# Shaping a minibinder for a Leptotrichiaceae protein tyrosine/serine phosphatase

Target phosphatase: MKKTILLLLLALSCYIYSSETALLISKEKNMYKIDGGVYRSQQLESEDLSIINELGIKTIINLRFFNRDKDKKIFKETDLILINNPLKTWNITPKEVAQILYDIEKSKENGAVLFHCYHGSDRTGLISGMYRIIYQDYEIDEALLELVQGSYGFHKIWSNIPKMFNENTVTEIKNEIFNLKNQKLKILD

Starting minibinder: MTEAKRRFIARVYDRVRREFPDAGPDQDSDLLIIVARLALATGLVTKADVFEFFDELYAGEDQ

Modelled complex:
Amino acid sequence: MKKTILLLLLALSCYIYSSETALLISKEKNMYKIDGGVYRSQQLESEDLSIINELGIKTIINLRFFNRDKDKKIFKETDLILINNPLKTWNITPKEVAQILYDIEKSKENGAVLFHCYHGSDRTGLISGMYRIIYQDYEIDEALLELVQGSYGFHKIWSNIPKMFNENTVTEIKNEIFNLKNQKLKILD
Amino acid sequence: MTEAKRRFIARVYDRVRREFPDAGPDQDSDLLIIVARLALATGLVTKADVFEFFDELYAGEDQ
Repeated sequence: MKKTILLLLLALSCYIYSSETALLISKEKNMYKIDGGVYRSQQLESEDLSIINELGIKTIINLRFFNRDKDKKIFKETDLILINNPLKTWNITPKEVAQILYDIEKSKENGAVLFHCYHGSDRTGLISGMYRIIYQDYEIDEALLELVQGSYGFHKIWSNIPKMFNENTVTEIKNEIFNLKNQKLKILD
Repeated sequence: MTEAKRRFIARVYDRVRREFPDAGPDQDSDLLIIVARLALATGLVTKADVFEFFDELYAGEDQ
């Protein structure tokens, strides 16, 4: 009886932990590891270069629509690859999401990748959730639970973002990623 | 959305911008959250109305 209850509590604890929050790297920077070589955070500053280097991050993807050039100004004297895929938080398309996920996948070939917005919560949370579904085989509801309850600071006013967590939208994103891969292959031929 | 709703959201937006005159690009996302919360609290507009207003407000910013 006691051993069985303890095993059930341990199993439930493991399930709840893996479903809600990624591995914490820095609370001050809202920085988490979501996969081998894939990180999410808030806007970073020059003082963050030491942890960027320690984690082997070679590419930073900026999702900000406002202040799109901030990373390029902060990190101009580094060899980091700096990408801007700007998202309007109130109106995000599956095609935009697909491009960002494709850029993450490609950037992993060069080293670790970090993606961020300003808070690291809403736009970053959307990309992280879709990454879970498409590359890590999460159920849609599981990824949605992490977005809204994972303590990353998601702002519920952006109800358009949770609404994207459905089979039709996920399928559309997958199709757009497929198209990007096929377009790249044609160029190389 | 109706023109009356557009003018209402614009007044909320203008009021918020006046209350934070020193806000720069780093604060724009937070200011939009405030605008949306204040406008929606009245019950006079929907999220769809507010998001349409934001689309119109930033229509030229993609360049």

The site consists mostly of target loops, with hydrophobic side chains (F65, F66, W90, I157, W158) beside polar and basic ones (R64, K70, N91, H119, R123). The 63-residue binder meets it with helices 2 and 3 and the loop that follows. Every structure and binding effect described here is computed by a predictive model, not measured. Each mutant is built on and compared with the working design, the best so far, which is initially the starting sequence.

## 1. Position 58

Problem: Y58, on binder helix 3, rests against the target's F65, F66 and W90. What does Y to L at position 58 do?

Solution: It is predicted to be deleterious and is dropped. Leucine reaches the same residues plus K88, but binder P25, D26 and I33 lose some packing. A flat ring may seat the binder better in this aromatic cluster.

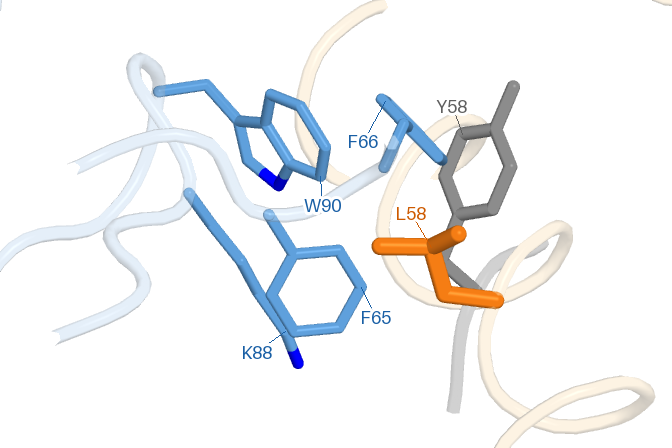
Y to L at position 58, with the old side chain gray, the new one orange, and target F65, F66, K88 and W90 blue. In every panel, a dashed line is a polar contact in that particular model; the text counts only contacts that most of the models share.

## 2. Position 30

Problem: On helix 2, binder D30 hydrogen-bonds to target H119. How does D to T at position 30 fare?

Solution: The mutant is predicted to bind worse, so D30 stays. Threonine only grazes target Y118 and H119, probably lacking the reach and charge that suit aspartate to the histidine.

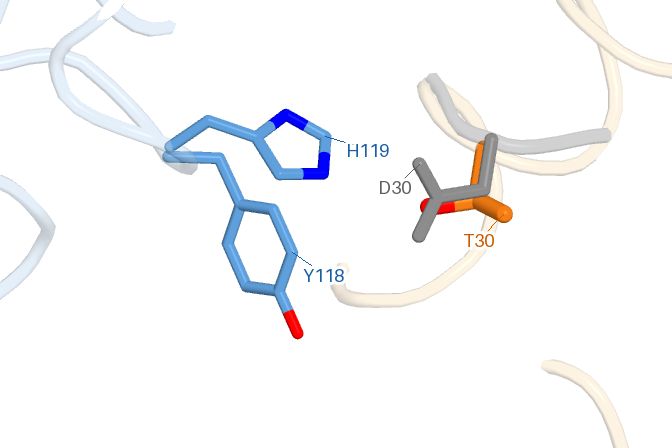
D to T at position 30, beside target Y118 and H119.

## 3. Position 26

Problem: Binder D26, on helix 2, forms salt bridges with target R64 and K70, hydrogen-bonds to N67 and touches Y118. What follows from D to N at position 26?

Solution: The mutation is predicted to be neutral and is not adopted. Asparagine hydrogen-bonds to K70 and makes a backbone hydrogen bond with R64, while binder P25 gains backbone bonds with R64 and N67. These may offset the lost salt bridges.

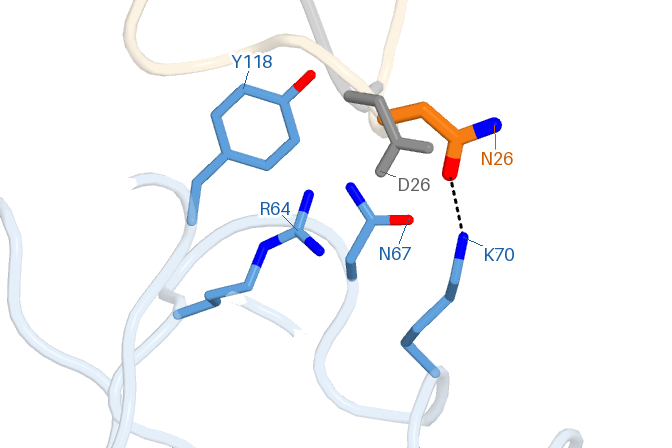
D to N at position 26, among target R64, N67, K70 and Y118.

## 4. Position 51

Problem: F51, on binder helix 3, lies against target W90, W158 and N160. What happens with F to S at position 51?

Solution: It is predicted to be severely damaging, and F51 remains. No reliable bound arrangement emerges, so contacts cannot explain the result. A polar hydroxyl may suit the tryptophans poorly, or serine may weaken the helix.

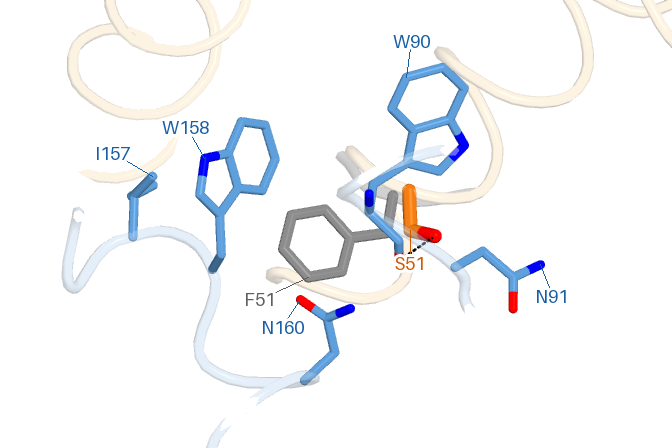
F to S at position 51, near target W90, W158 and N160.

## 5. Positions 33 and 54

Problem: Binder I33 (helix 2) touches target H155, I157 and W158, and binder F54 (helix 3) touches W90 and W158. What of I to H at position 33 with F to M at position 54?

Solution: The pair is computed to be unfavorable and is set aside. Histidine loses W158, while methionine still meets both tryptophans. Added polarity at 33, the missing ring at 54, or both could be responsible.

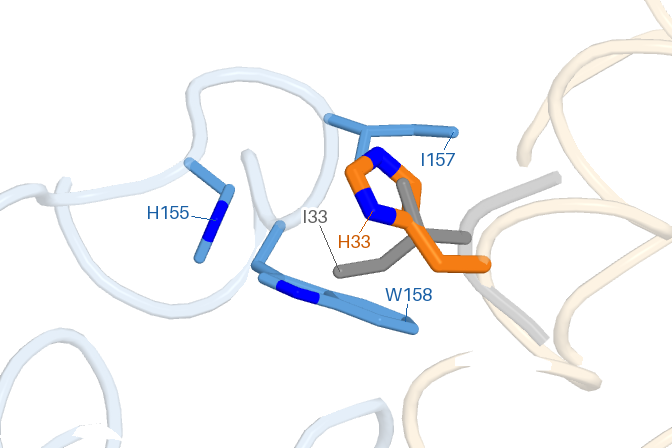
I to H at position 33, with target H155, I157 and W158.

## 6. Positions 30 and 33

Problem: Binder D30 bonds to target H119, a helical turn from where binder I33 meets H155, I157 and W158. How does D to T at position 30 combine with I to V at position 33?

Solution: This mutant is predicted to bind far worse and is discarded. It cannot be placed on the target with confidence. The loss exceeds that from T30 alone, suggesting that the shorter valine costs packing, at least once the neighboring hydrogen bond is gone.

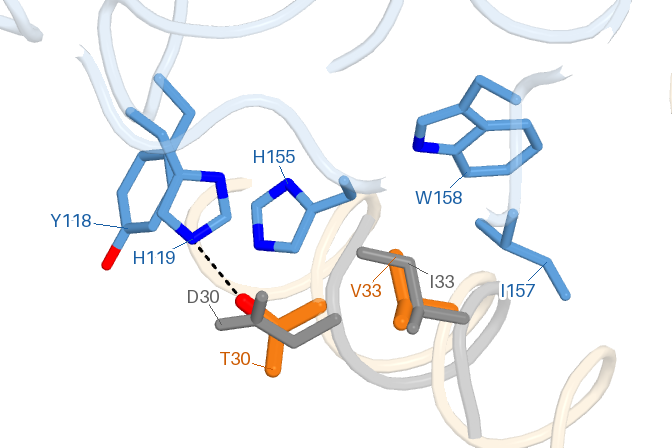
D to T at position 30 and I to V at position 33, with target H119, H155, I157 and W158.

## 7. Position 62

Problem: In the binder's terminal loop, D62 forms a salt bridge with target K88. What is the effect of D to S at position 62?

Solution: It is predicted to be tolerated, without gain, so D62 stays. Serine merely brushes target F65 and R68. The lost bridge probably contributes little, as is common near a flexible chain end.

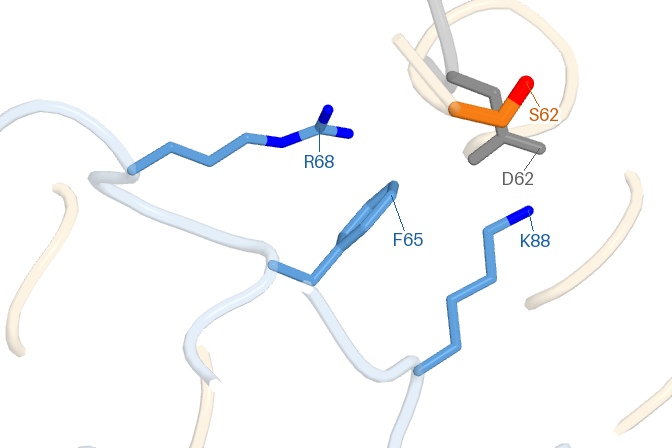
D to S at position 62, with target F65, R68 and K88.

## 8. Position 54

Problem: The ring of binder F54 contacts target W90 and W158. How does F to I at position 54 perform?

Solution: Worse binding is predicted, and F54 is retained. Isoleucine touches W90 but not W158. Hydrophobicity alone seems insufficient where a broad ring can span both tryptophans.

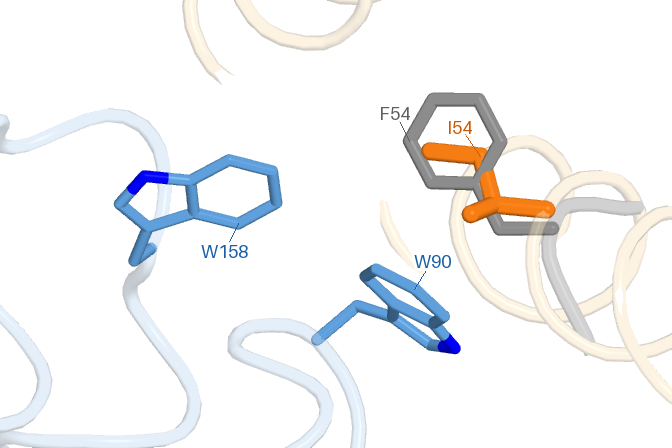
F to I at position 54, beside target W90 and W158.

## 9. Position 47

Problem: K47, on binder helix 3, leans on target I157 and hydrogen-bonds to its backbone and to S159. What does K to A at position 47 bring?

Solution: The mutation is predicted to be beneficial and enters the working design. Alanine hardly reaches S159, so the contacts do not explain the gain. Perhaps immobilizing and desolvating the lysine costs more than its bonds repay, or alanine steadies the helix.

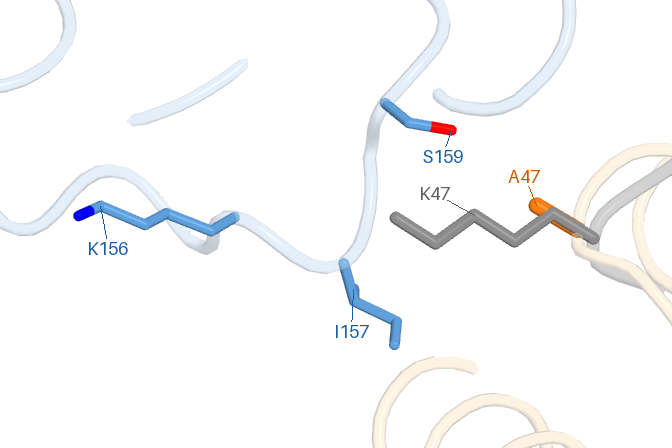
K to A at position 47, near target K156, I157 and S159.

## 10. Position 36

Problem: A36, on binder helix 2, sits against target I157. What results from A to F at position 36?

Solution: It is computed to be strongly unfavorable, so alanine stays. Phenylalanine touches I157, but binder R37 and L40 lose that residue and binder D26 loses target Y118. The bulky ring likely wedges the helix away.

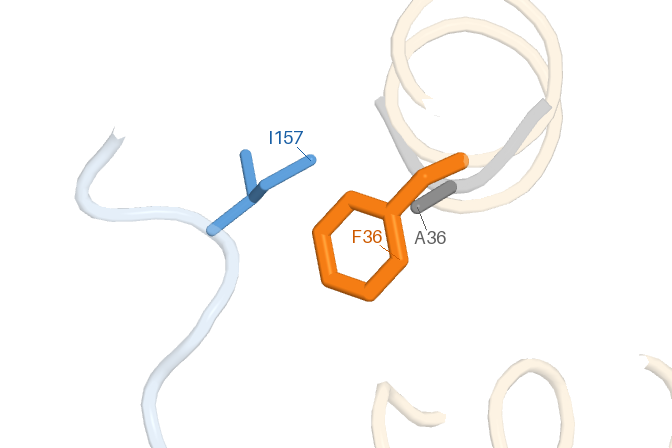
A to F at position 36, against target I157.

## 11. Positions 40 and 54

Problem: Binder L40 (helix 2) contacts target I157, while binder F54 spans W90 and W158. How do L to M at position 40 and F to V at position 54 fare?

Solution: Together they are predicted to be deleterious, and neither is kept. Methionine holds I157, valine loses W158, and binder D55 trades target N91 for a salt bridge with K88. The resemblance to mutant 8 points to position 54, though neither mutation is isolated.

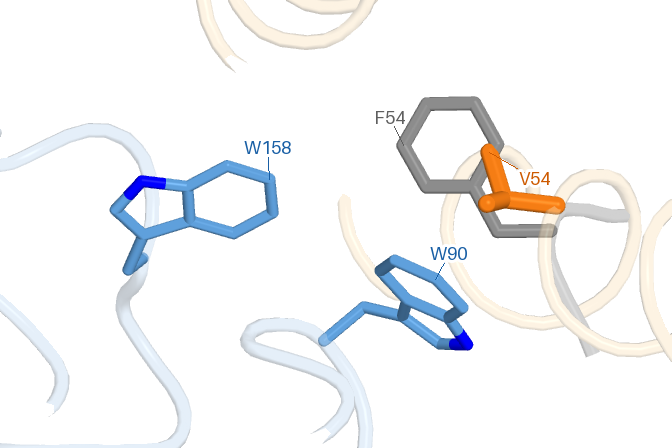
F to V at position 54, with target W90 and W158.

## 12. Position 55

Problem: On helix 3, binder D55 hydrogen-bonds to target W90 and N91. What comes of D to F at position 55?

Solution: The mutation is predicted to be highly damaging and is dropped. No dependable complex is modelled. Phenylalanine cannot make those hydrogen bonds and may crowd a polar spot.

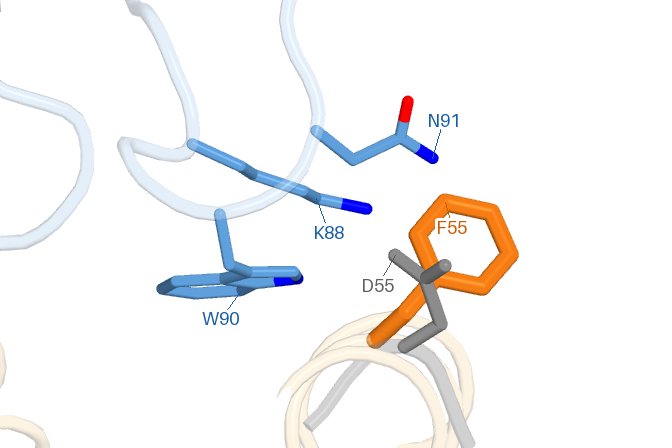
D to F at position 55, overlaid on the earlier design's pose, with target K88, W90 and N91.

## 13. Position 61

Problem: Binder loop residue E61 touches target F65 and shares a backbone hydrogen bond with R68. What does E to A at position 61 do?

Solution: A neutral effect is predicted, and the working design stands. Alanine preserves both contacts, although binder I33 loses target I157. The glutamate's charge appears dispensable.

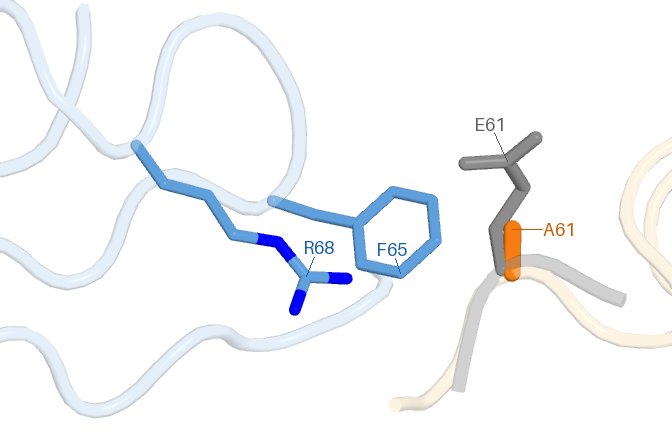
E to A at position 61, beside target F65 and R68.

## 14. Position 28

Problem: D28, on binder helix 2, lies against target F66. How does D to M at position 28 turn out?

Solution: It is predicted to be advantageous and is carried forward with A47. Methionine contacts the same F66, and its flexible, nonpolar chain probably suits the ring better than a carboxylate that prefers water.

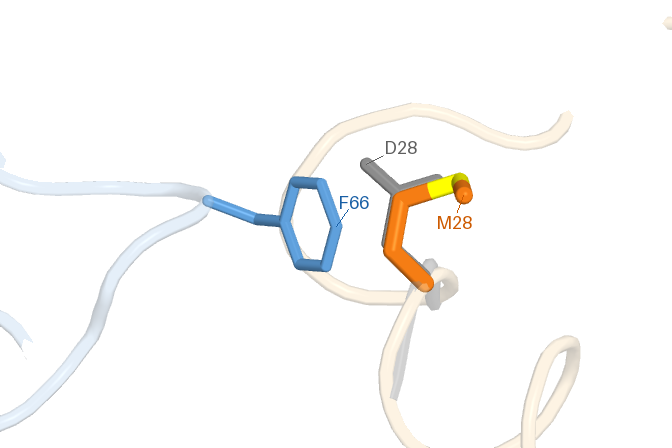
D to M at position 28, against target F66.

## 15. Position 36

Problem: The methyl group of binder A36 meets target I157. What happens with A to E at position 36?

Solution: The mutant is predicted to bind worse and is set aside. Glutamate still touches I157, but brings charge to a hydrophobic surface. Taken with mutant 10, this suggests a need for something small and nonpolar.

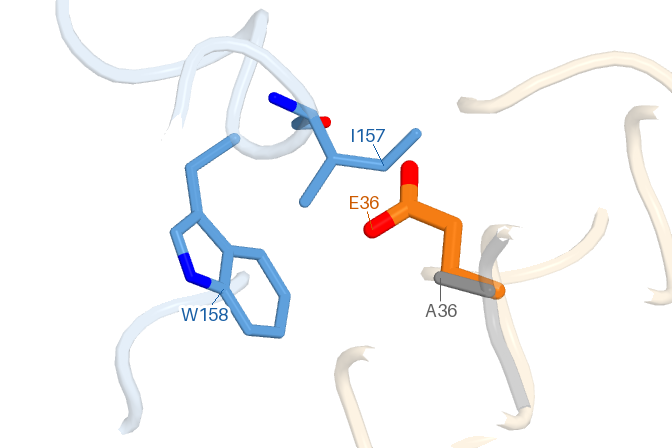
A to E at position 36, near target I157 and W158.

## 16. Positions 29 and 61

Problem: Binder S29 (helix 2) touches target Y118 and hydrogen-bonds to R123, while binder E61 contacts F65 and R68. What of S to D at position 29 with E to Y at position 61?

Solution: The pair is computed to be favorable, and both join the working design. D29 forms a salt bridge with R123, and Y61 lies against F65 and F66 without the R68 backbone bond. Binder D62 loses its bridge to target K88. Charge pairing, aromatic packing or both may supply the gain.

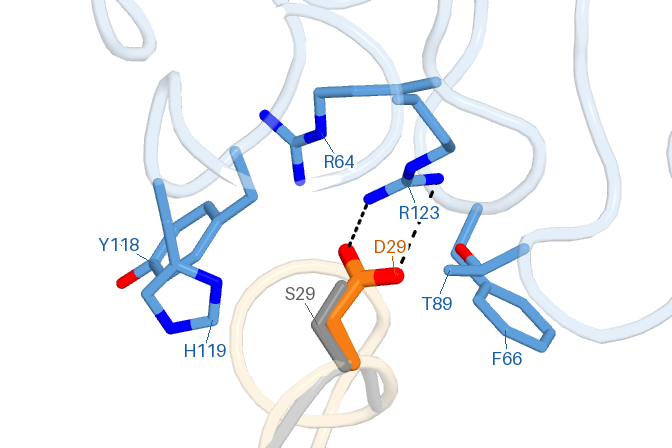
S to D at position 29, with target R64, Y118, H119 and R123.

## 17. Positions 11 and 51

Problem: Binder R11, on helix 1, has no lasting target contact, whereas binder F51 meets W90, W158 and N160. How does R to E at position 11 fare with F to A at position 51?

Solution: The combination is predicted to be neutral and is not adopted. E11 stays off the interface, A51 touches only W90, and binder A36 loses target I157. Unless E11 or the intervening mutations compensate, the ring is dispensable, and mutant 4 may reflect serine's polarity or weaker helix preference.

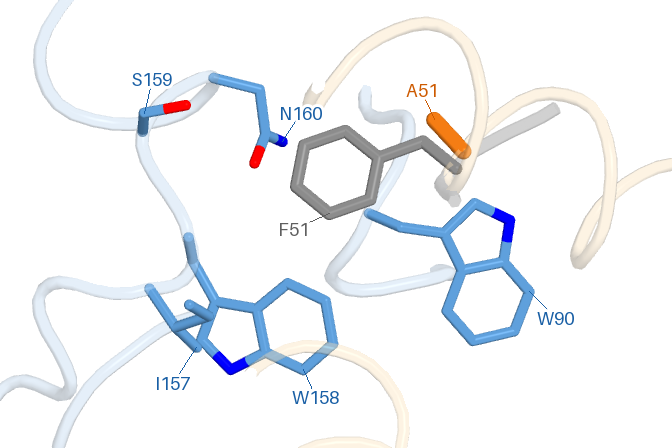
F to A at position 51, near target W90, W158 and N160.

## 18. Position 51

Problem: With binder F51 still against target W90, W158 and N160, what does F to W at position 51 do?

Solution: It is predicted to be tolerated but no better, so F51 remains. The new ring keeps W90 and W158 and exchanges N160 for I157, suggesting room for extra bulk but little reward.

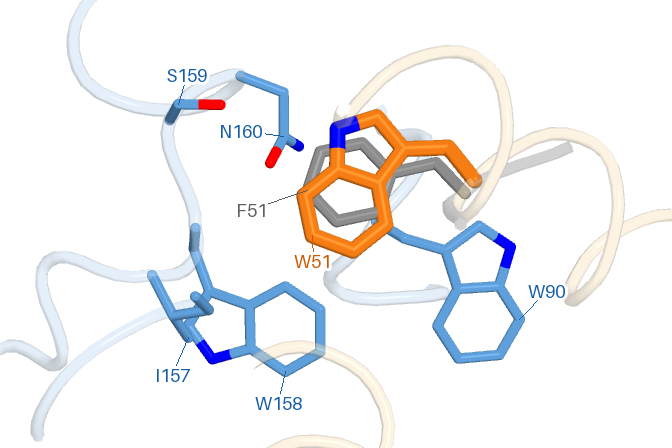
F to W at position 51, among target W90, I157, W158 and N160.

## What the target wants

The best design overall is mutant 16: MTEAKRRFIARVYDRVRREFPDAGPDQMDDLLIIVARLALATGLVTAADVFEFFDELYAGYDQ

It carries M28, D29, A47 and Y61, has a confidently modelled interface, and is predicted to bind far better than the start.

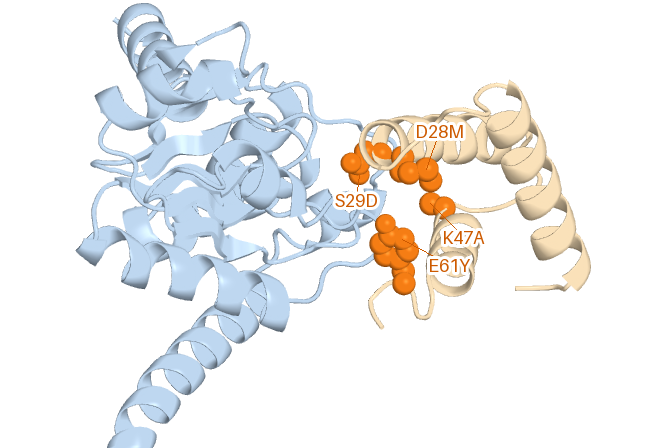
The final complex, with the target pale blue, the binder pale orange and side chains that differ from the start as orange spheres.

The predictions favor covering the target's F65, F66, W90 and W158 with aromatic rings at binder positions 54 and 58 and methionine at 28. Position 51 appears to accept nonpolar side chains of varied size. Around target I157, they favor alanine at 36 and 47, and probably isoleucine at 33.

For polar contacts, they favor aspartate at binder position 30, facing target H119, and at 55, facing W90 and N91. Aspartate at 29, opposite target R123, and tyrosine at 61 are supported only as a pair. The individual charges at 26 and 62 seem less important.

The predictions argue against bulk or charge at 36, serine at 51, aliphatic replacements at 54 and 58, and giving up the hydrogen bonds at 30 and 55.